A methionine in a loop of this DUF1840 domain-containing protein, from Gammaproteobacteria, offers a flexible, greasy side chain at a site otherwise rich in charged and polar residues. The binder facing it is a 121-residue nanobody, numbered sequentially along its chain rather than by an antibody scheme.

The target: MLIKFRGENTGSIQMFGQHAQELLRLMGTSGSEKGALMAEDVPGALAKLEAAIEARKVQDAAATEAAEADAEEAKAEGHDAEPPGPALSTRAVPLIELLKQAVATDSYVMWGP

The starting nanobody: QVQLVESGGRLVQTGGSLRLSCAASGDTSNVTLTGWFRQAPGKEREFVAAIEVSDDDEYYADSVAGRFTISRDNAKNTVALQMNSLKPEDTAIYYCAAYVRLSTGRTHKYWGQGTQVTVSS

Backbone model:
Amino acid sequence: MLIKFRGENTGSIQMFGQHAQELLRLMGTSGSEKGALMAEDVPGALAKLEAAIEARKVQDAAATEAAEADAEEAKAEGHDAEPPGPALSTRAVPLIELLKQAVATDSYVMWGP
Amino acid sequence: QVQLVESGGRLVQTGGSLRLSCAASGDTSNVTLTGWFRQAPGKEREFVAAIEVSDDDEYYADSVAGRFTISRDNAKNTVALQMNSLKPEDTAIYYCAAYVRLSTGRTHKYWGQGTQVTVSS
């Protein structure tokens, strides 16, 4: 299931619900698939997300490195291997930019399926 | 300028229902979102519900989801909040709000004067 994020004066972004809900929880929301942040709440949510993503960058890098090592080991043993997907910190970038635009324009932000 | 006037606030018993109404007047052509906030004594004002003007999509705070319903009248200058299964925690001044997109690309918010809802145990 894709979740679409949008503000009043922003473009929209979409991401898979599992990643969207994780980011929503890092923003300090309940993680519900549908919701809104009104203009006065957006700056606080942005700050929480930025802090959480910074803390996770080291963790994500380590997990990506481990997954790449596992994939390379599987290939060396003659198995098929799939590369890892983007880290959560990378997936968060478009959402952080959307929240920044909303803060700059005193706008609300909404999301849903 | 947009002017917002709330009505319908009163005293009700726990478990009761109440319908608030908000009438908008003035230059409403650039209103993009209307909604309700509430402020209990000694607390910060909090979001309750909102409805988008363009498609009537509805948004609710977790604390009221399933109990409150926001709607727009076909006249599109009136927004209502149907409140069911009321609790003492719902006691607050309820404010109607409208978000207006300015030509500068910024958003401006208009507030009503509020209507008192009191839920007794």
């Amino acid at each position: 299931m894709l979740i679409k994020f949008r503000g009043e004066n922003t473009g929209s972004i979409q991401m898979f619900g599992q990643h969207a809900q994780e980011l929503l929880r890092l923003m300090g929301t309940s993680g519900s698939e549908k919701g809104a942040l009104m203009a006065e709440d957006v700056p606080g949510a942005l700050a929480k997300l930025e802090a959480a993503i910074e803390a996770r960058k080291v963790q994500d890098a380590a997990a990506t490195e481990a997954a790449e090592a596992d994939a390379e080991e599987a290939k060396a043993e003659g198995h098929d291997a799939e590369p890892p997907g983007p880290a959560l910190s990378t997936r968060a970038v478009p959402l952080i930019e959307l929240l920044k635009q909303a803060v700059a324009t005193d706008s609300y932000v909404m999301w849903g399926p | 300028q947009v002017q917002l006037v709330e009505s319908g606030g009163r005293l009700v018993q726990t478990g009761g229902s109440l319908r608030l109404s908000c009438a908008a007047s003035g230059d409403t052509s650039n209103v993009t979102l209307t909604g309700w906030f509430r402020q209990a004594p000694g607390k910060e004002r909090e979001f309750v519900a909102a409805i988008e003007v363009s498609d009537d999509d509805e948004y609710y705070a977790d604390s009221v989801a399933g109990r409150f319903t926001i709607s727009r009248d076909n006249a599109k200058n009136t927004v209502a909040l149907q409140m069911n299964s009321l609790k003492p925690e719902d006691t607050a001044i309820y404010y109607c709000a409208a978000y207006v997109r300015l030509s500068t690309g910024r958003t401006h918010k208009y507030w009503g004067q509020g209507t008192q809802v009191t839920v007794s145990s």

Every structure here is a model, and every verdict on binding comes from a computed assessment of the interface, not a measurement.

That methionine is the target's Met38, and the nanobody surrounds it with Leu33, Phe37, Phe47 and Tyr99. CDR2 lies along the target strands carrying Arg6, Gly35, Ala36 and Met110, while CDR3 reaches the target loops around Glu8 and Asp106. Each design is compared with the current lead, initially this starting sequence.

Y59I, in CDR2, is predicted to bind more weakly. The tyrosine lies across the target's Lys34, Gly35, Ala36 and Met110 and hydrogen-bonds to Arg6. Isoleucine has neither the flat face nor the hydroxyl, which may be why the model cannot place this design reliably.

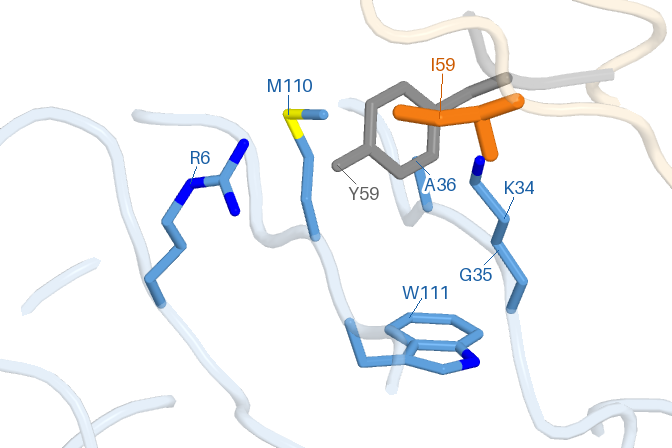
Y59I beside the target's Arg6, Lys34 and Met110, with the old side chain gray, the new one orange and target residues blue. These views use one predicted model apiece and draw its polar contacts as dashes; the text counts only contacts that most of the models share.

R101Y, in CDR3, comes out far behind in the prediction. Arginine rests against the target's Glu8 and hydrogen-bonds to Asn9. The tyrosine design has no dependable binding mode, so I can only infer that a stiff, neutral ring is a poor substitute for a flexible cation beside an acid.

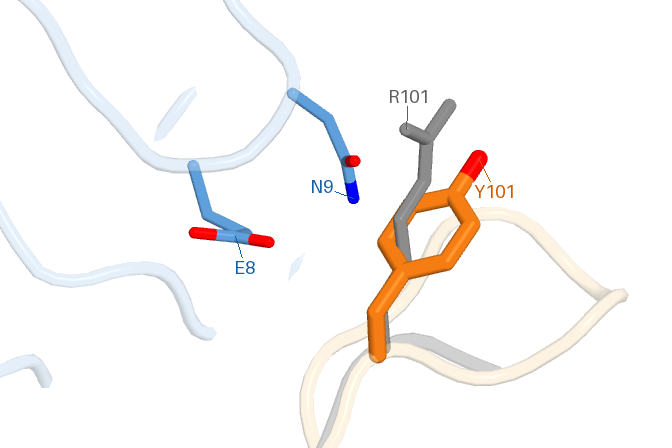
R101Y with the target's Glu8 and Asn9.

R101E is also expected to hurt badly, and its placement is just as uncertain. Glutamate would bring a negative charge up to the target's Glu8. Repulsion is plausible, but the neutral tyrosine also falls far behind, so losing the arginine may be enough.

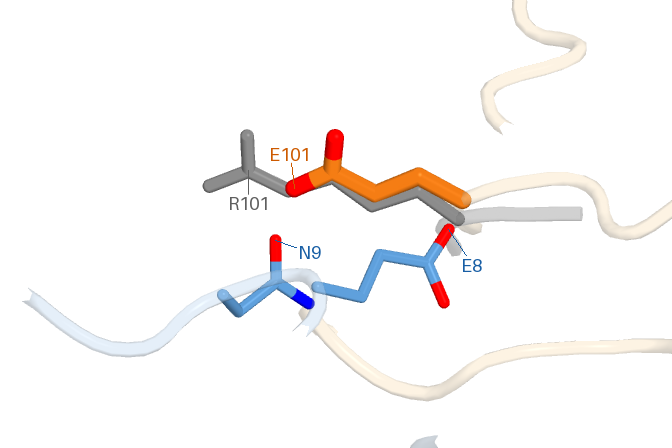
R101E with the target's Glu8 and Asn9.

With Y99F, in CDR3, predicted binding is much weaker. The tyrosine sits against the target's Met38 and Tyr108, and phenylalanine removes only its hydroxyl, yet no trustworthy complex emerges. That hydroxyl has no modelled hydrogen bond to the target, so the contacts don't explain the loss.

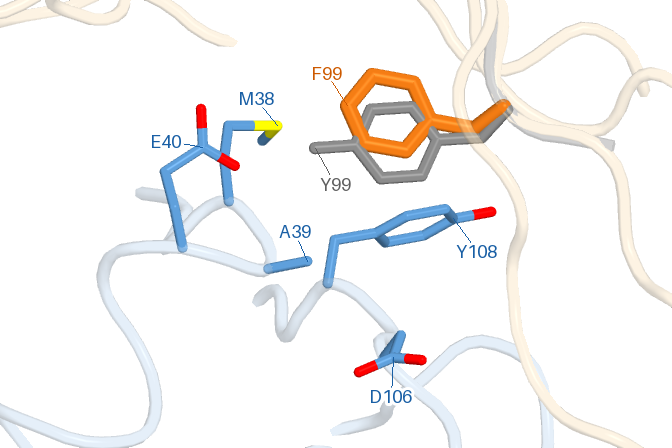
Y99F laid onto the earlier design's pose, near the target's Met38, Asp106 and Tyr108.

T32V, in CDR1, comes out behind in the prediction. Threonine hydrogen-bonds to the target's Glu8 and Tyr108, and valine keeps its shape with a methyl in place of the hydroxyl. The resulting pose is uncertain, but the lost polar bonds are a likely cause.

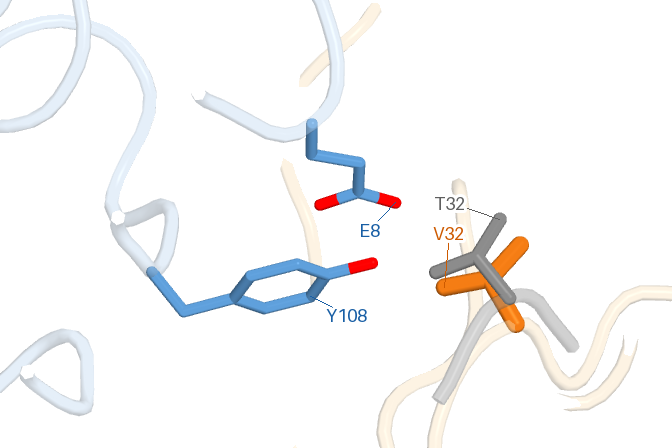
T32V with the target's Glu8 and Tyr108.

Next door, L33S is expected to hurt a great deal. Leucine nestles among the target's Met38, Tyr108 and Met110. A small, polar serine would presumably leave that hydrophobic patch uncovered, and the model settles on no convincing arrangement.

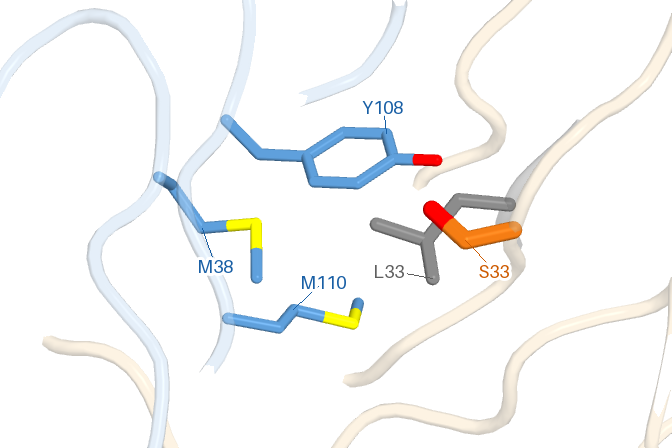
L33S with the target's Met38, Tyr108 and Met110.

T107I, in CDR3, is predicted to bind more tightly. Threonine's hydrogen bonds to the target's Glu8 and Ser107 go, but isoleucine still touches Glu8, adds close contact with Asp106 and Ser107, and keeps the main-chain hydrogen bond to Thr105. The larger side chain may fit this loop well enough to outweigh the lost bonds. This design becomes the current lead.

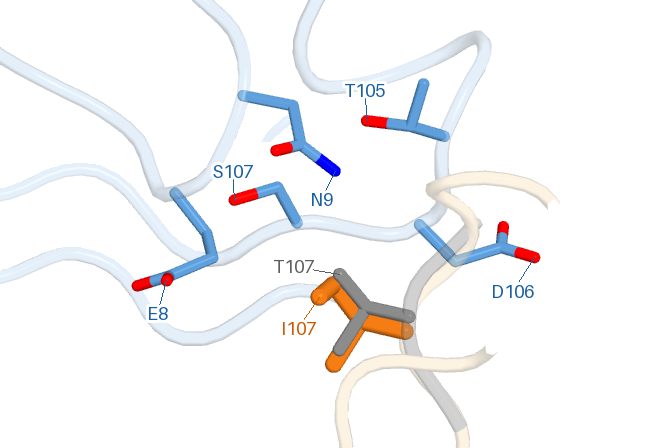
T107I among the target's Glu8, Thr105, Asp106 and Ser107.

Y99R, added to that design, falls far behind in the prediction. Arginine leaves the target's Met38, stays against Tyr108, and gains a salt bridge to Glu8 and a hydrogen bond to the Asp106 backbone. Meanwhile the nanobody's Thr32 loses its hold on the target's Glu8 and Tyr108, and its Gly105 parts from the target's Asn9. Those losses, with less cover on Met38, may outweigh the new bonds. The mutation is dropped.

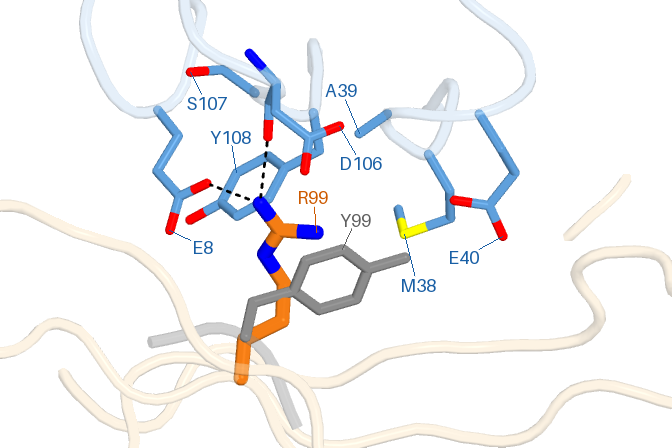
Y99R with the target's Glu8, Met38, Asp106 and Tyr108.

For Y59W, the prediction is weaker binding. In the current lead, the tyrosine covers the target's Lys34, Gly35, Ala36 and Met110, though without its bond to Arg6. Tryptophan keeps all of these and reaches Trp111 too, so the contacts alone don't account for the result.

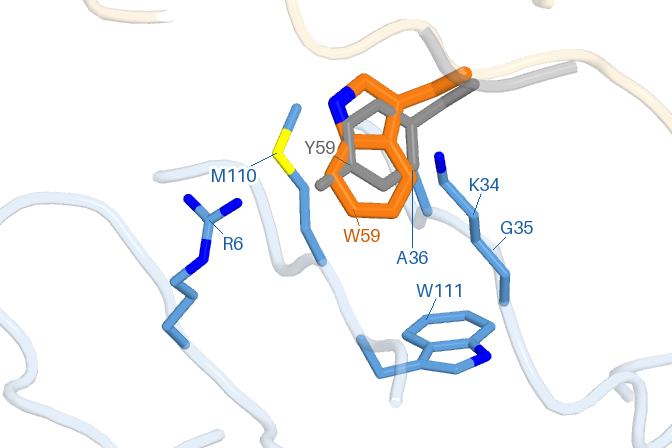
Y59W with the target's Lys34, Gly35, Ala36, Met110 and Trp111.

L33R is predicted to bind far more weakly, and the complex cannot be modelled with confidence. Arginine has the length serine lacks, but would put a charge where leucine meets the target's Met38, Tyr108 and Met110. Together the two substitutions suggest that this spot needs nonpolar bulk.

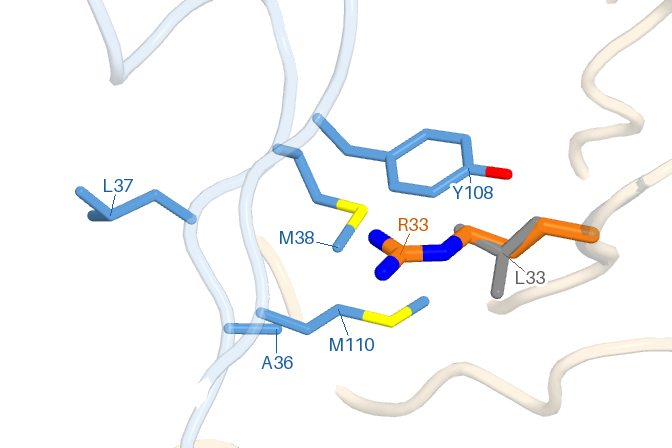
L33R laid onto the earlier design's pose, near the target's Met38, Tyr108 and Met110.

T32I is expected to hurt. Isoleucine touches the target's Glu8 and Tyr108, but cannot make threonine's hydrogen bond to Tyr108. As with valine, the missing hydroxyl seems to matter in this setting.

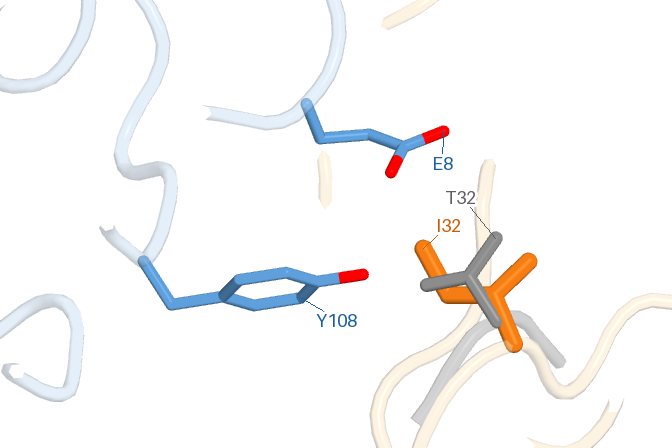
T32I with the target's Glu8 and Tyr108.

E58T, in CDR2, comes out about level in the prediction. Both residues hydrogen-bond to the target's Lys34 through their own backbone, which probably makes the side chain incidental. The current lead keeps its glutamate.

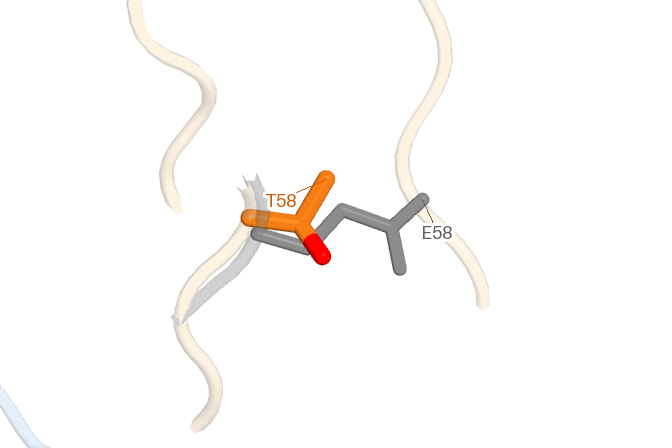
E58T, with no target residue close enough to be drawn.

A50V, also in CDR2, comes out ahead in the prediction. Alanine only grazes the target's Met38, whereas valine's extra methyl groups sit firmly against it. The nanobody's Glu52 loses contact with the target's Met110, but filling the space beside Met38 appears to be worth more. The current lead is now A50V+T107I.

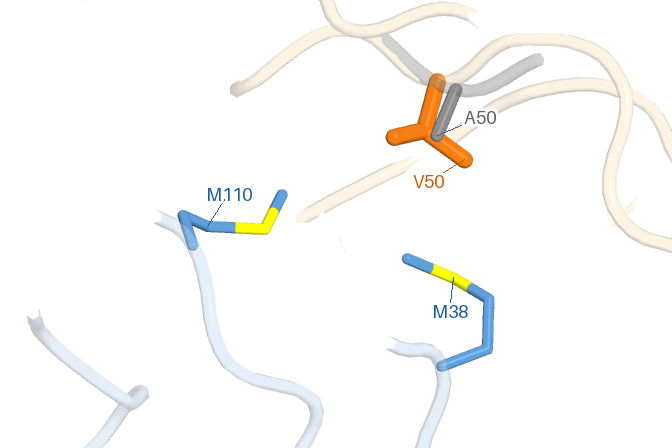
A50V with the target's Met38 and Met110.

Y99R, made on this background, is predicted to bind more tightly. Arginine again gives up the target's Met38, pairs with Glu8, bonds to the Asp106 backbone and lies against Tyr108. The nanobody's Thr32 again loses its contacts, and its Leu33 leaves the target's Met110. This time, though, the nanobody's Glu52 rests against the target's Tyr108 and hydrogen-bonds to it, and its Phe47 reaches the target's Ala36.

The only sequence difference from the earlier Y99R design is the nanobody's Val50. My reading is that valine now covers the target's Met38, freeing position 99 to serve the acidic side of the site. The current lead becomes A50V+Y99R+T107I.

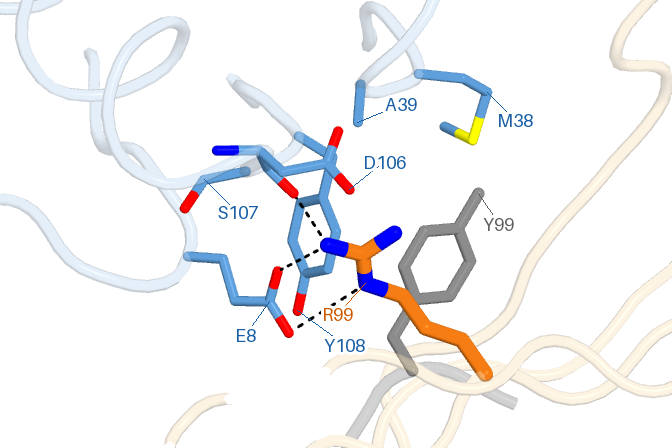
Y99R with the target's Glu8, Met38, Asp106 and Tyr108.

Y59W now leaves predicted binding about unchanged. Tryptophan gains the target's Trp111 but gives up Ala36 and the hydrogen bond to Arg6, while the nanobody's Asp57 and Glu58 both let go of the target's Lys34. The broader ring may just offset those losses, and tyrosine stays.

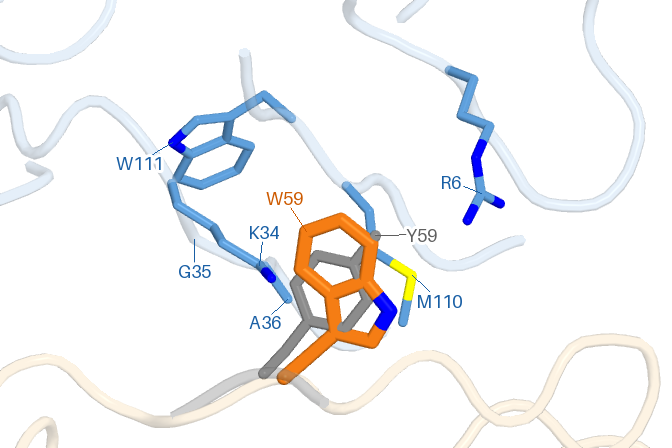
Y59W with the target's Arg6, Lys34, Ala36 and Trp111.

R99V is expected to hurt severely. Valine hardly reaches the target's Tyr108 and loses arginine's bonds to Glu8 and Asp106, and the nanobody's Glu52 comes away from that tyrosine too. Renewed contacts with the target's Asn9 and Met110 do not compensate. A short, nonpolar side chain apparently cannot span this gap.

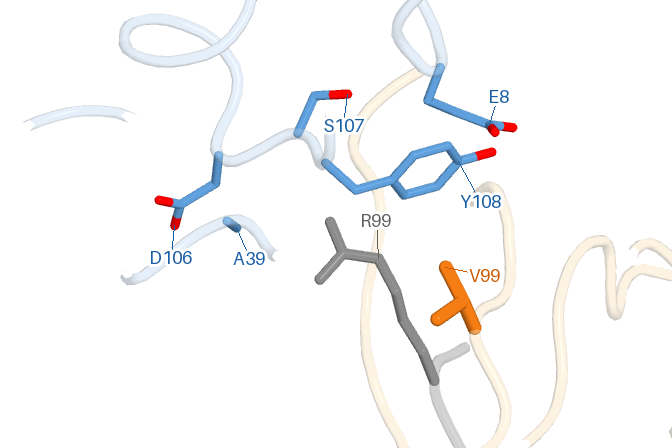
R99V with the target's Glu8, Asp106 and Tyr108.

Y59M comes out behind in the prediction. Methionine covers the target's Lys34, Gly35, Ala36 and Met110 as tyrosine does, but cannot replace its hydrogen bond to Arg6, which instead picks up a salt bridge with the nanobody's Asp57. With isoleucine also behind and tryptophan at best level, tyrosine's particular shape seems to suit this surface.

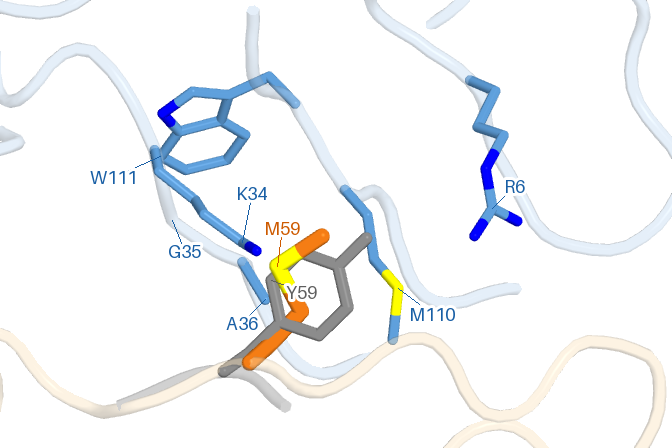
Y59M with the target's Arg6, Lys34, Gly35, Ala36 and Met110.

The best design overall is A50V+Y99R+T107I, which is predicted to bind far more tightly than the start and has a confidently modelled interface.

Its sequence: QVQLVESGGRLVQTGGSLRLSCAASGDTSNVTLTGWFRQAPGKEREFVAVIEVSDDDEYYADSVAGRFTISRDNAKNTVALQMNSLKPEDTAIYYCAARVRLSTGRIHKYWGQGTQVTVSS

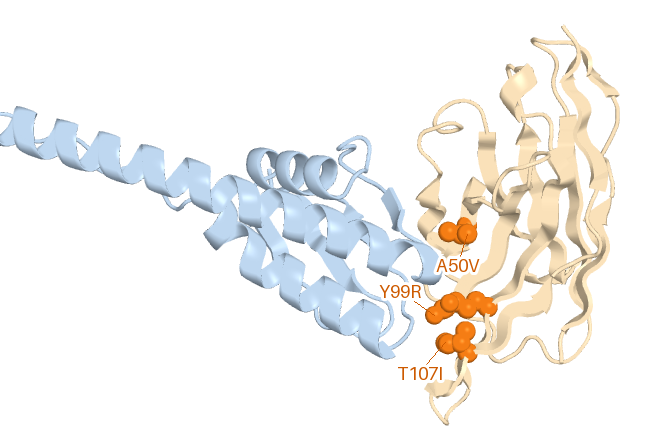
The whole final complex, with the target pale blue, the nanobody pale orange and the side chains that differ from the start as orange spheres.

The predictions favor a binder that covers the target's hydrophobic center and meets the charges around it. The target's Met38 wants nonpolar company, supplied by the nanobody's Phe37, Phe47 and Val50. Binder position 33 favors leucine against the target's Tyr108, and position 59 favors tyrosine, which lies over the target's Lys34 to Ala36 and Met110 and bonds to Arg6.

On the acidic side, the models favor arginines at binder positions 99 and 101, both paired with the target's Glu8, although the one at 99 helps only with Val50 present. The nanobody's Glu52, Asp57 and Lys109 pair with the target's Arg6, Lys34 and Glu40 respectively, though none is tested by mutation. Isoleucine is favored at binder position 107, and threonine over nonpolar replacements at 32, with the caveat that neither is among the final model's contacts. Position 58 accepts glutamate or threonine.

On the nanobody, the predictions argue against a small polar or charged residue at 33, an aliphatic one at 59, phenylalanine or valine at 99, and tyrosine or glutamate at 101. They also warn against taking a side chain off the target's Met38 before another is there to cover it.